Engineer: The target is vitellogenin-1 (vit-1) from Caenorhabditis elegans: SVCKVQKNQIRTFDDVLYNTPLTTCYSLIAKDCSEEPTFAVLSKKTEKNSEEMIIKVIRGEQEIVAQLQNEEIRVKVDGKKILSEDYSAHQIERLGESDIVIELPEGEVRFDGYTIKTQLPSYSRKNQLCGLCGNNDDESTNEFYTSDNTETKDIEEFHRSYLLKNEECE

The starting antibody Fv, with heavy (HC) and light (LC) chains each numbered sequentially: VH: EVQLVQSGAEVKKPGSSVKVSCKASGGTFSNYAISWVRQAPGQGLEWMGVIIPIFGTANYAQKFQGRVTITADESTSTAYMELSSLRSEDTAVYYCARGKYRGSYFDYWGQGTLVTVSS VL: NFMLTQPHSVSESPGKTVTISCTRSSGSIASYYVQWYQQRPGSAPTTVIYEDNQRPSGVPDRFSGSIDSSSNSASLTISGLKTEDEADYYCQSYDSSNHWVVFGGGTKLTVL

A model of the two together, with the target as the first chain:
């Protein structure tokens, strides 16, 4: 299953398309919400009116942050900038100057500054995935559940339940 | 220690198909990219395609699109390459090769499988 | 799609240094990693250089790799040549199309 985020839209793991109001605050895109989480994918806009995003991937004890700078993807691991020759040591693959793949325990995340594709196995994990990409449960119906598994039709309410708001963003 | 062990040599007639296996041992399989590379007698290396077993999706070189199928079985740690509509110019040694992910270097190679296509 | 061009053959005496070139026909050689593989007759290839200039464990430091953006080429340099270095050598890189992996044509190294 693939979840795609671009142009203020999300196509979920279960192929549901909706508009999402991403902000300059990080939002939770997809996360292993089991009792022992193995990964999380977060994103924010670089600026309020931009389609360009910054991605943060938490994988085990590592935090990987990537964004475009001067038409080239720049990557930090635990806050340290790394060069493309060191990407493989961090299970990162460079596909082009502006396109990377970050390995997950059971999947991958592809990012080019404007599009985030999170690919996970298509099997269902009951109540184990959460975030704006939905729960990957093979339902063809509405997948807008807040973190407490409450269904909503309000996109703002859904997004707000996964927003990491703080003093440095809006 | 990781090893890639391929199935044995095969002799095939034009128009038939061949399926070569590549079994991984000594390491994890599912998060790696498995590529197939062939080498005709006296010729260089030619990349055919790749699969990442955990995602199940294969990508093929354009030259082989429509004739090659690459698959994987995670339960047996085995990848397969099937080439159909065989011709005499398909006579080659077929290698599997492992990378840590798509686009990485190949850190391990199989021993090769000679496929001979003759009438 | 692009090509990686290598000399057909090179030769040099034991103890000397040889450089094998790998020139990219389109796009920048520096945009993607270059690997180098050694293949002895009857054997599978093995990696001698990965990610432009890195050596796998067990590969002697007399093998080195480099990139020259001005000539749009990669080079494999083998110093202190030994007769056991006699083999075919292939460079390999990537493109951004649906053809992910591209090999050079190969270079036969003869140690006289």
């Amino acid at each position: 299953s693939v979840c795609k985020v671009q142009k203020n839209q999300i196509r979920t793991f279960d192929d549901v398309l909706y508009n999402t109001p991403l902000t300059t605050c990080y939002s939770l895109i997809a996360k292993d919400c089991s009792e022992e989480p193995t990964f999380a994918v977060l994103s924010k806009k670089t600026e309020k009116n931009s389609e360009e995003m910054i991605i943060k991937v938490i994988r085990g004890e590592q935090e990987i942050v990537a964004q475009l700078q001067n038409e080239e993807i720049r990557v930090k691991v635990d806050g340290k900038k790394i060069l493309s020759e060191d990407y493989s040591a961090h299970q990162i693959e460079r596909l082009g100057e502006s396109d990377i793949v970050i390995e997950l325990p059971e999947g991958e995340v592809r990012f080019d500054g404007y599009t985030i594709k999170t690919q996970l196995p298509s099997y269902s994990r009951k109540n184990q995935l959460c975030g704006l990409c939905g729960n990957n449960d093979d339902e063809s119906t509405n997948e807008f559940y807040t973190s407490d598994n409450t269904e909503t039709k309000d996109i703002e309410e859904f997004h707000r339940s996964y927003l990491l708001k703080n003093e440095e963003c809006e | 220690e990781v090893q890639l062990v391929q199935s044995g040599a095969e002799v095939k007639k034009p128009g038939s198909s061949v399926k070569v296996s590549c079994k991984a041992s000594g390491g994890t399989f599912s998060n790696y990219a498995i590529s197939w590379v062939r080498q005709a007698p006296g010729q260089g290396l030619e990349w055919m395609g790749v699969i990442i077993p955990i995602f199940g999706t294969a990508n093929y070189a354009q030259k082989f699109q429509g004739r090659v199928t690459i698959t994987a079985d995670e339960s047996t740690s085995t990848a397969y390459m099937e080439l159909s509509s065989l011709r005499s110019e398909d006579t080659a040694v077929y290698y599997c090769a492992r990378g840590k992910y798509r686009g990485s270097y190949f850190d391990y190679w199989g021993q090769g499988t000679l496929v001979t296509v003759s009438s | 799609n692009f090509m990686l061009t290598q000399p057909h053959s090179v030769s040099e005496s034991p103890g000397k240094t040889v450089t094998i070139s790998c020139t990219r026909s389109s796009g920048s050689i520096a945009s993607y990693y270059v690997q180098w593989y050694q293949q002895r007759p009857g054997s599978a290839p093995t990696t001698v250089i990965y990610e432009d200039n890195q050596r796998p464990s067990g590969v002697p430091d007399r093998f080195s790799g480099s990139i020259d953006s001005s000539s749009n080429s990669a080079s494999l340099t083998i110093s202190g040549l030994k007769t056991e270095d006699e083999a075919d050598y292939y460079c390999q890189s990537y493109d951004s199309s649906n053809h992910w992996v591209v090999f050079g044509g190969g270079t036969k190294l003869t140690v006289l």

Analyst: All structures and outcomes here are computed predictions, untested by experiment.

Engineer: What happens with aspartate in place of HC Gly99 and threonine in place of LC Asn98?

Analyst: The starting antibody has no reliable pose, so neither position has contacts to assign. The pair is expected to make no difference. The pose stays uncertain, and the starting design remains the parent.

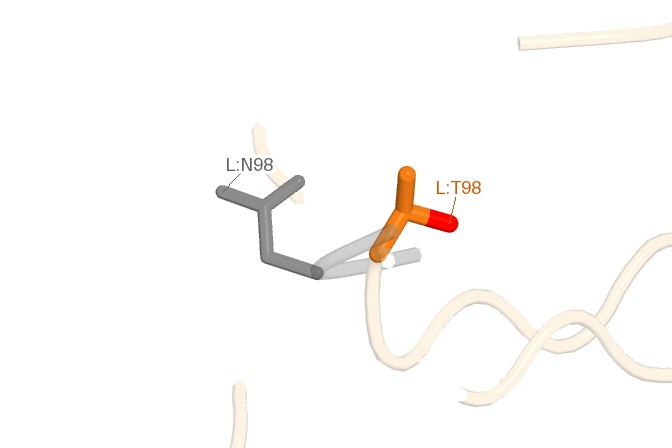
Threonine in place of LC Asn98, old side chain gray and new orange, with no target residue (blue in close-ups) near enough to draw. Dashes in these pictures mark polar contacts in a single prediction; the discussion ignores those that don't recur across predictions.

Engineer: And threonine in place of LC Asn98 with glycine in place of LC Trp100, both in CDR-L3?

Analyst: Again no change is expected, and the antibody still cannot be placed reliably.

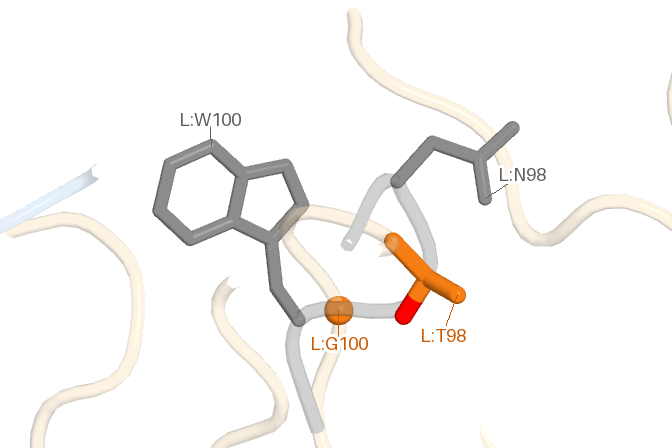
Threonine and glycine in place of LC Asn98 and Trp100, with no target residue nearby.

Engineer: What about aspartate in place of HC Asn31 and asparagine in place of LC Tyr32, in each chain's first CDR?

Analyst: This is expected to help greatly, and it becomes the parent. In a now defined pose, HC Asp31 rests against target Tyr26 and forms a salt bridge with target Lys56, while LC Asn32 grazes target Lys80. Charge pairing may contribute, as may removing the bulky tyrosine, but the design cannot separate them.

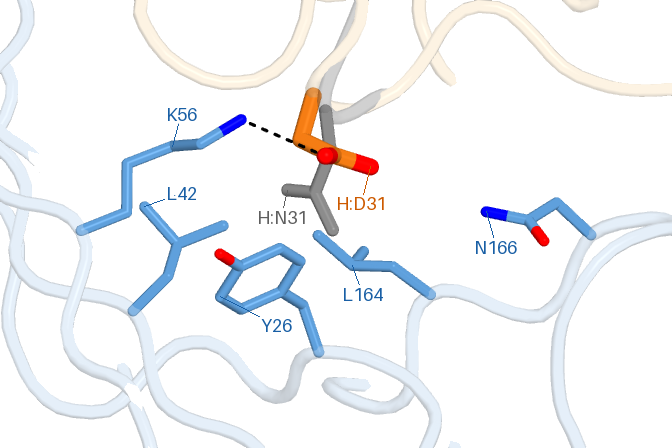
Aspartate in place of HC Asn31, with target Tyr26, Lys56 and Leu164.

Engineer: Suppose we put tyrosine in place of HC Asp31 and HC Arg102, threonine in place of HC Phe55, and glycine in place of LC Tyr94?

Analyst: HC Asp31 holds that salt bridge. HC Phe55, in CDR-H2, nestles among target Pro37, Thr38, Phe39, Ile58 and Gly60. HC Arg102, in CDR-H3, hydrogen-bonds to the target backbone at Gly60 and Glu61, and LC Tyr94 lies against target Asp78.

The set is expected to hurt badly, leaving no dependable pose. Losing aromatic packing and polar anchors together is a plausible cause, though no single swap can be blamed.

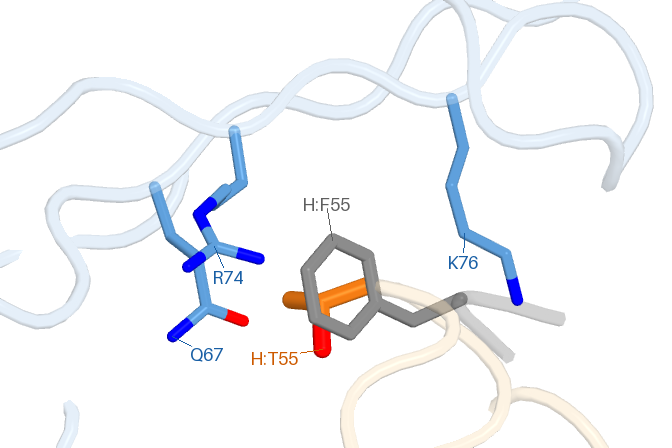
Threonine in place of HC Phe55, with target Gln67, Arg74 and Lys76.

Engineer: How about asparagine in place of HC Asp31, isoleucine in place of HC Val50, and threonine in place of LC Asn98?

Analyst: Of these, only HC Asp31 steadily touches the target, at Tyr26 and Lys56. The combination is expected to hurt greatly. HC Asn31 trades the salt bridge for a hydrogen bond, HC Ile50 makes no lasting contact, and LC Thr98 brushes target Glu61. HC Ile52 also loses its packing against target Ile58, so a disturbed CDR-H2 may be involved.

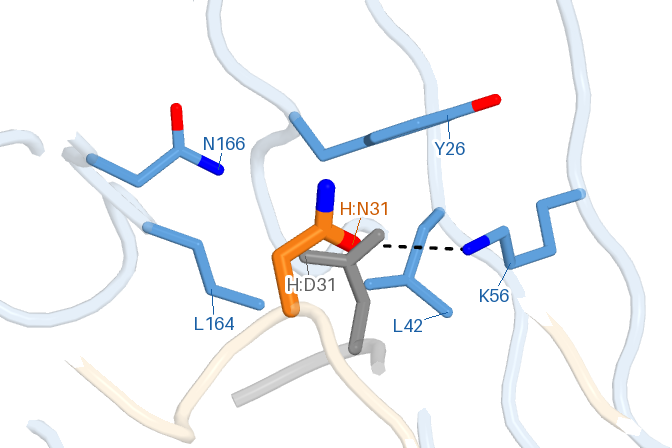
Asparagine in place of HC Asp31, with target Tyr26, Lys56 and Leu164.

Engineer: What of arginine in place of HC Tyr32, with glutamine in place of both HC Gly103 and LC Ser31?

Analyst: HC Tyr32 hydrogen-bonds to target Asn166 and Glu168, HC Gly103 has no stable contact, and LC Ser31 skims target Lys80. These swaps are expected to hurt. The glutamines reach target Asp78 and Lys80, but HC Arg32 sits near the likewise positive target Lys56, and HC Arg98 loses its salt bridge to target Glu167. Repulsion may outweigh the new contacts.

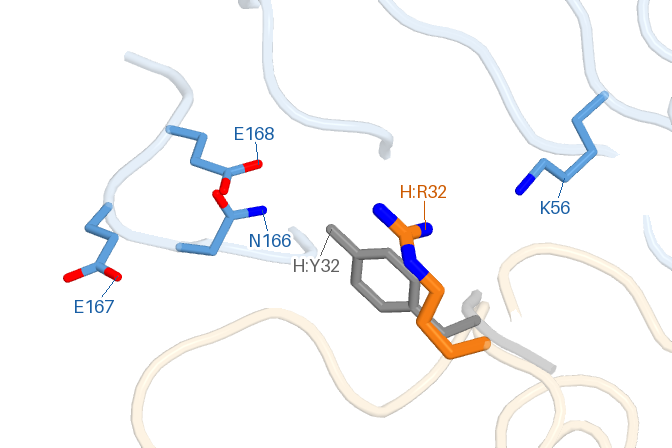
Arginine in place of HC Tyr32, with target Lys56, Asn166, Glu167 and Glu168.

Engineer: And asparagine in place of HC Asp31, glycine in place of HC Val50, and threonine in place of LC Asn98?

Analyst: Again, only the aspartate has steady partners, target Tyr26 and Lys56. This is expected to hurt severely, and no trustworthy pose remains to explain why.

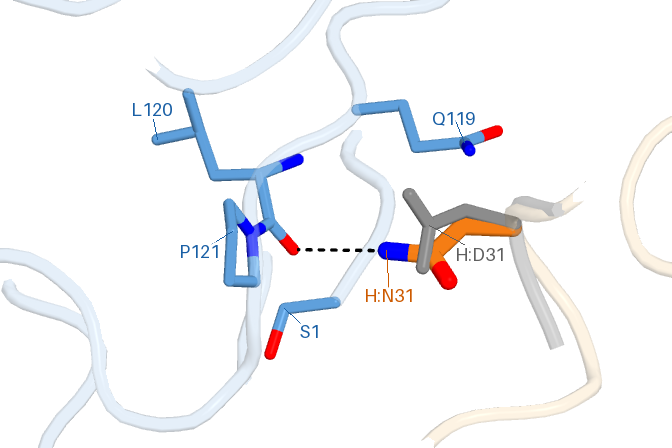
Asparagine in place of HC Asp31, with target Ser1, Gln119, Leu120 and Pro121.

Engineer: Take glycine in place of HC Val50, threonine in place of HC Gly99 and LC Asn98, alanine in place of HC Tyr105, and isoleucine in place of HC Tyr108. What follows?

Analyst: Their only contact is a light one between HC Tyr108 and target Glu167. Together the swaps are expected to help, and all five carry forward into the new parent. Among the new residues only LC Thr98 reaches the target, grazing Glu61, so contacts don't explain the gain. Perhaps smaller side chains let the loops settle differently.

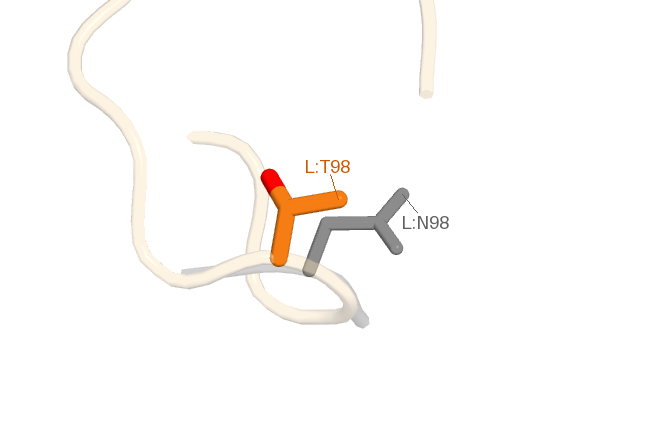
Threonine in place of LC Asn98, with no target residue close enough to show.

Engineer: What about alanine in place of HC Gly50, serine in place of HC Thr99, and histidine in place of LC Asn32?

Analyst: The two HC residues lack steady contacts, and LC Asn32 just reaches target Lys80. The design is expected to fare about the same, so the parent stays. LC His32 leans on that lysine and hydrogen-bonds to the backbone of target Asp78, without evident benefit.

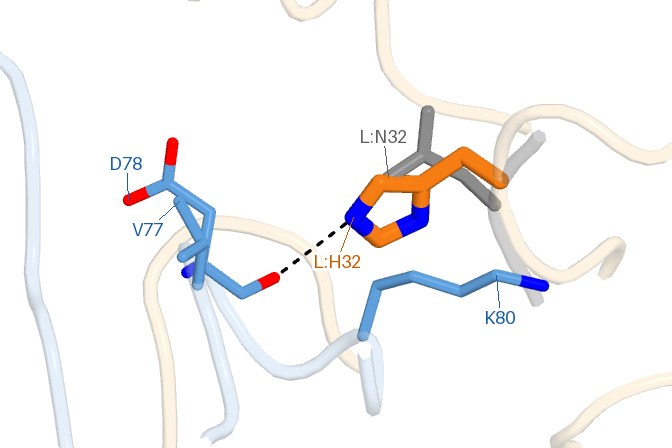
Histidine in place of LC Asn32, with target Val77, Asp78 and Lys80.

Engineer: And just serine in place of HC Thr99 and histidine in place of LC Asn32?

Analyst: From the same starting contacts, this is expected to neither help nor hurt. The histidine makes the same interactions, suggesting that the alanine was not masking a gain.

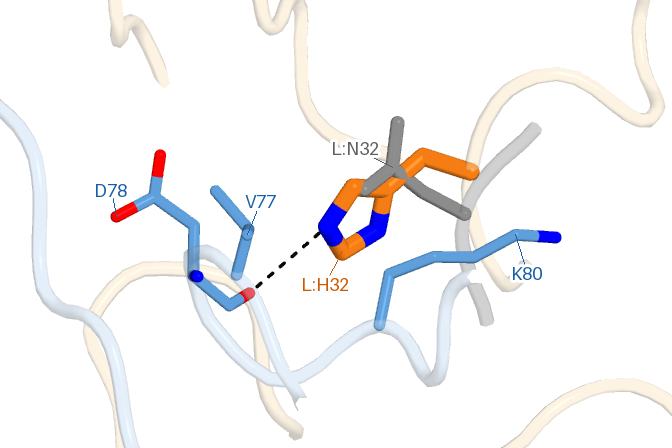
Histidine in place of LC Asn32, beside target Val77, Asp78 and Lys80.

Engineer: What does asparagine in place of LC Thr98 do alone?

Analyst: The threonine lightly touches target Glu61. Little change is expected. Asparagine touches it just as lightly, so the threonine probably did not drive the earlier gain.

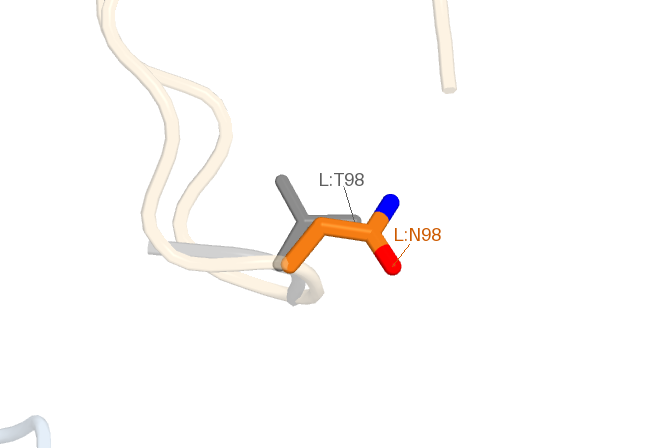
Asparagine in place of LC Thr98, with no target residue within drawing range.

Engineer: And asparagine in place of HC Asp31 alone?

Analyst: The aspartate sits against target Tyr26 and pairs with target Lys56. The swap is expected to be roughly neutral. HC Asn31 hydrogen-bonds to that lysine through its backbone and meets target Leu164. The salt bridge seems dispensable in this parent, so its loss may not fully explain the earlier setbacks.

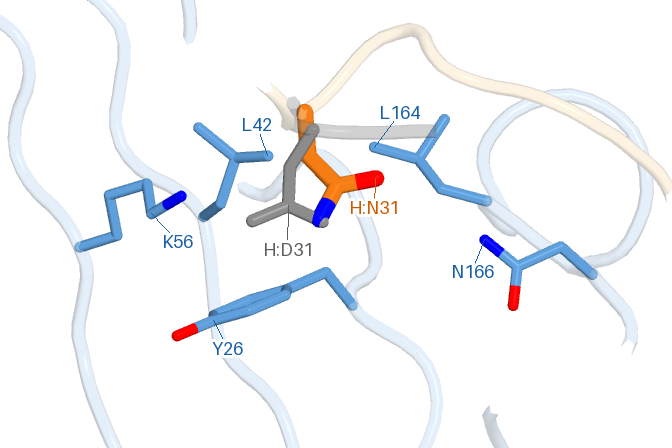
Asparagine in place of HC Asp31, near target Tyr26, Lys56 and Leu164.

Engineer: What about valine in place of LC Trp100?

Analyst: The tryptophan has no persistent target contact. The expected outcome is about level, and the parent stays. Valine makes no contact either, and the loss of hydrogen bonds from HC Gly103 and LC Tyr94 to target Asp78 appears tolerated.

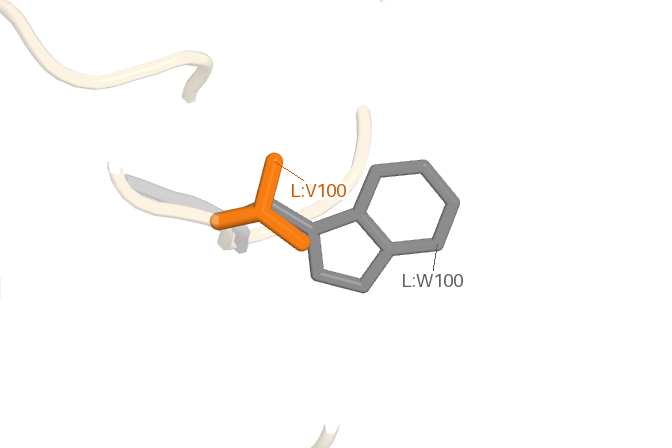
Valine in place of LC Trp100, with no target residue nearby.

Engineer: How about proline in place of HC Thr28, alanine in place of HC Thr99, and asparagine in place of LC Thr98?

Analyst: HC Thr28, in CDR-H1, hydrogen-bonds to the backbone of target Lys165. HC Thr99 has no steady partner, and LC Thr98 brushes target Glu61. This design is expected to help and becomes the parent.

HC Pro28 lies against target Asn166 and Glu168, the HC Gly27 backbone hydrogen-bonds to target Glu167, and HC Tyr101 gains packing with target Glu63 and Lys76, although HC Arg98 loses its salt bridge. Proline may stiffen the loop in a suitable shape, but its effect is not isolated.

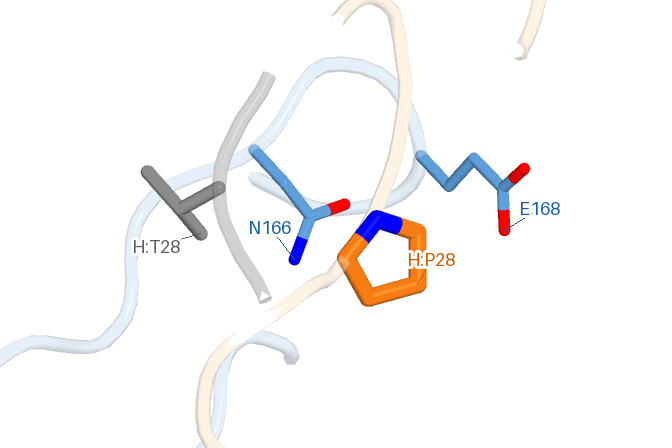
Proline in place of HC Thr28, with target Asn166 and Glu168.

Engineer: Which design is best overall?

Analyst: That one, predicted to be far better than the start, with a confidently modelled interface: VH: EVQLVQSGAEVKKPGSSVKVSCKASGGPFSDYAISWVRQAPGQGLEWMGGIIPIFGTANYAQKFQGRVTITADESTSTAYMELSSLRSEDTAVYYCARAKYRGSAFDIWGQGTLVTVSS VL: NFMLTQPHSVSESPGKTVTISCTRSSGSIASNYVQWYQQRPGSAPTTVIYEDNQRPSGVPDRFSGSIDSSSNSASLTISGLKTEDEADYYCQSYDSSNHWVVFGGGTKLTVL

It carries HC Pro28, Asp31, Gly50, Ala99, Ala105 and Ile108, plus LC Asn32.

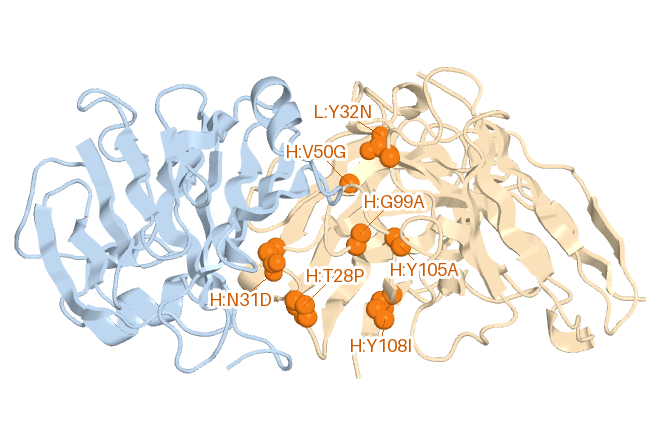
The final complex, target pale blue and binder pale orange, with side chains that differ from the start as orange spheres.

Engineer: What does this target want from a binder?

Analyst: The predictions favor a hydrophobic CDR-H2, with HC Ile52, Ile54 and Phe55 covering target Leu28, Phe39, Leu42 and Ile58. In CDR-H3, aromatic HC Tyr101 lies across target Glu63, Val65 and Lys76, while HC Arg102 donates hydrogen bonds to the target's Gly60 and Glu61 backbone. LC Tyr33 and Tyr94 add packing at target Lys80 and Asp78. None of these is varied alone.

In CDR-H1, the favored design has proline at HC 28 and aspartate at HC 31 facing target Lys56, though asparagine serves there in one parent. Small residues at HC 50, 99 and 105 accompany the gains without steady target contact. The predictions argue against a positive charge near target Lys56, and against replacing several aromatic and polar anchors at once.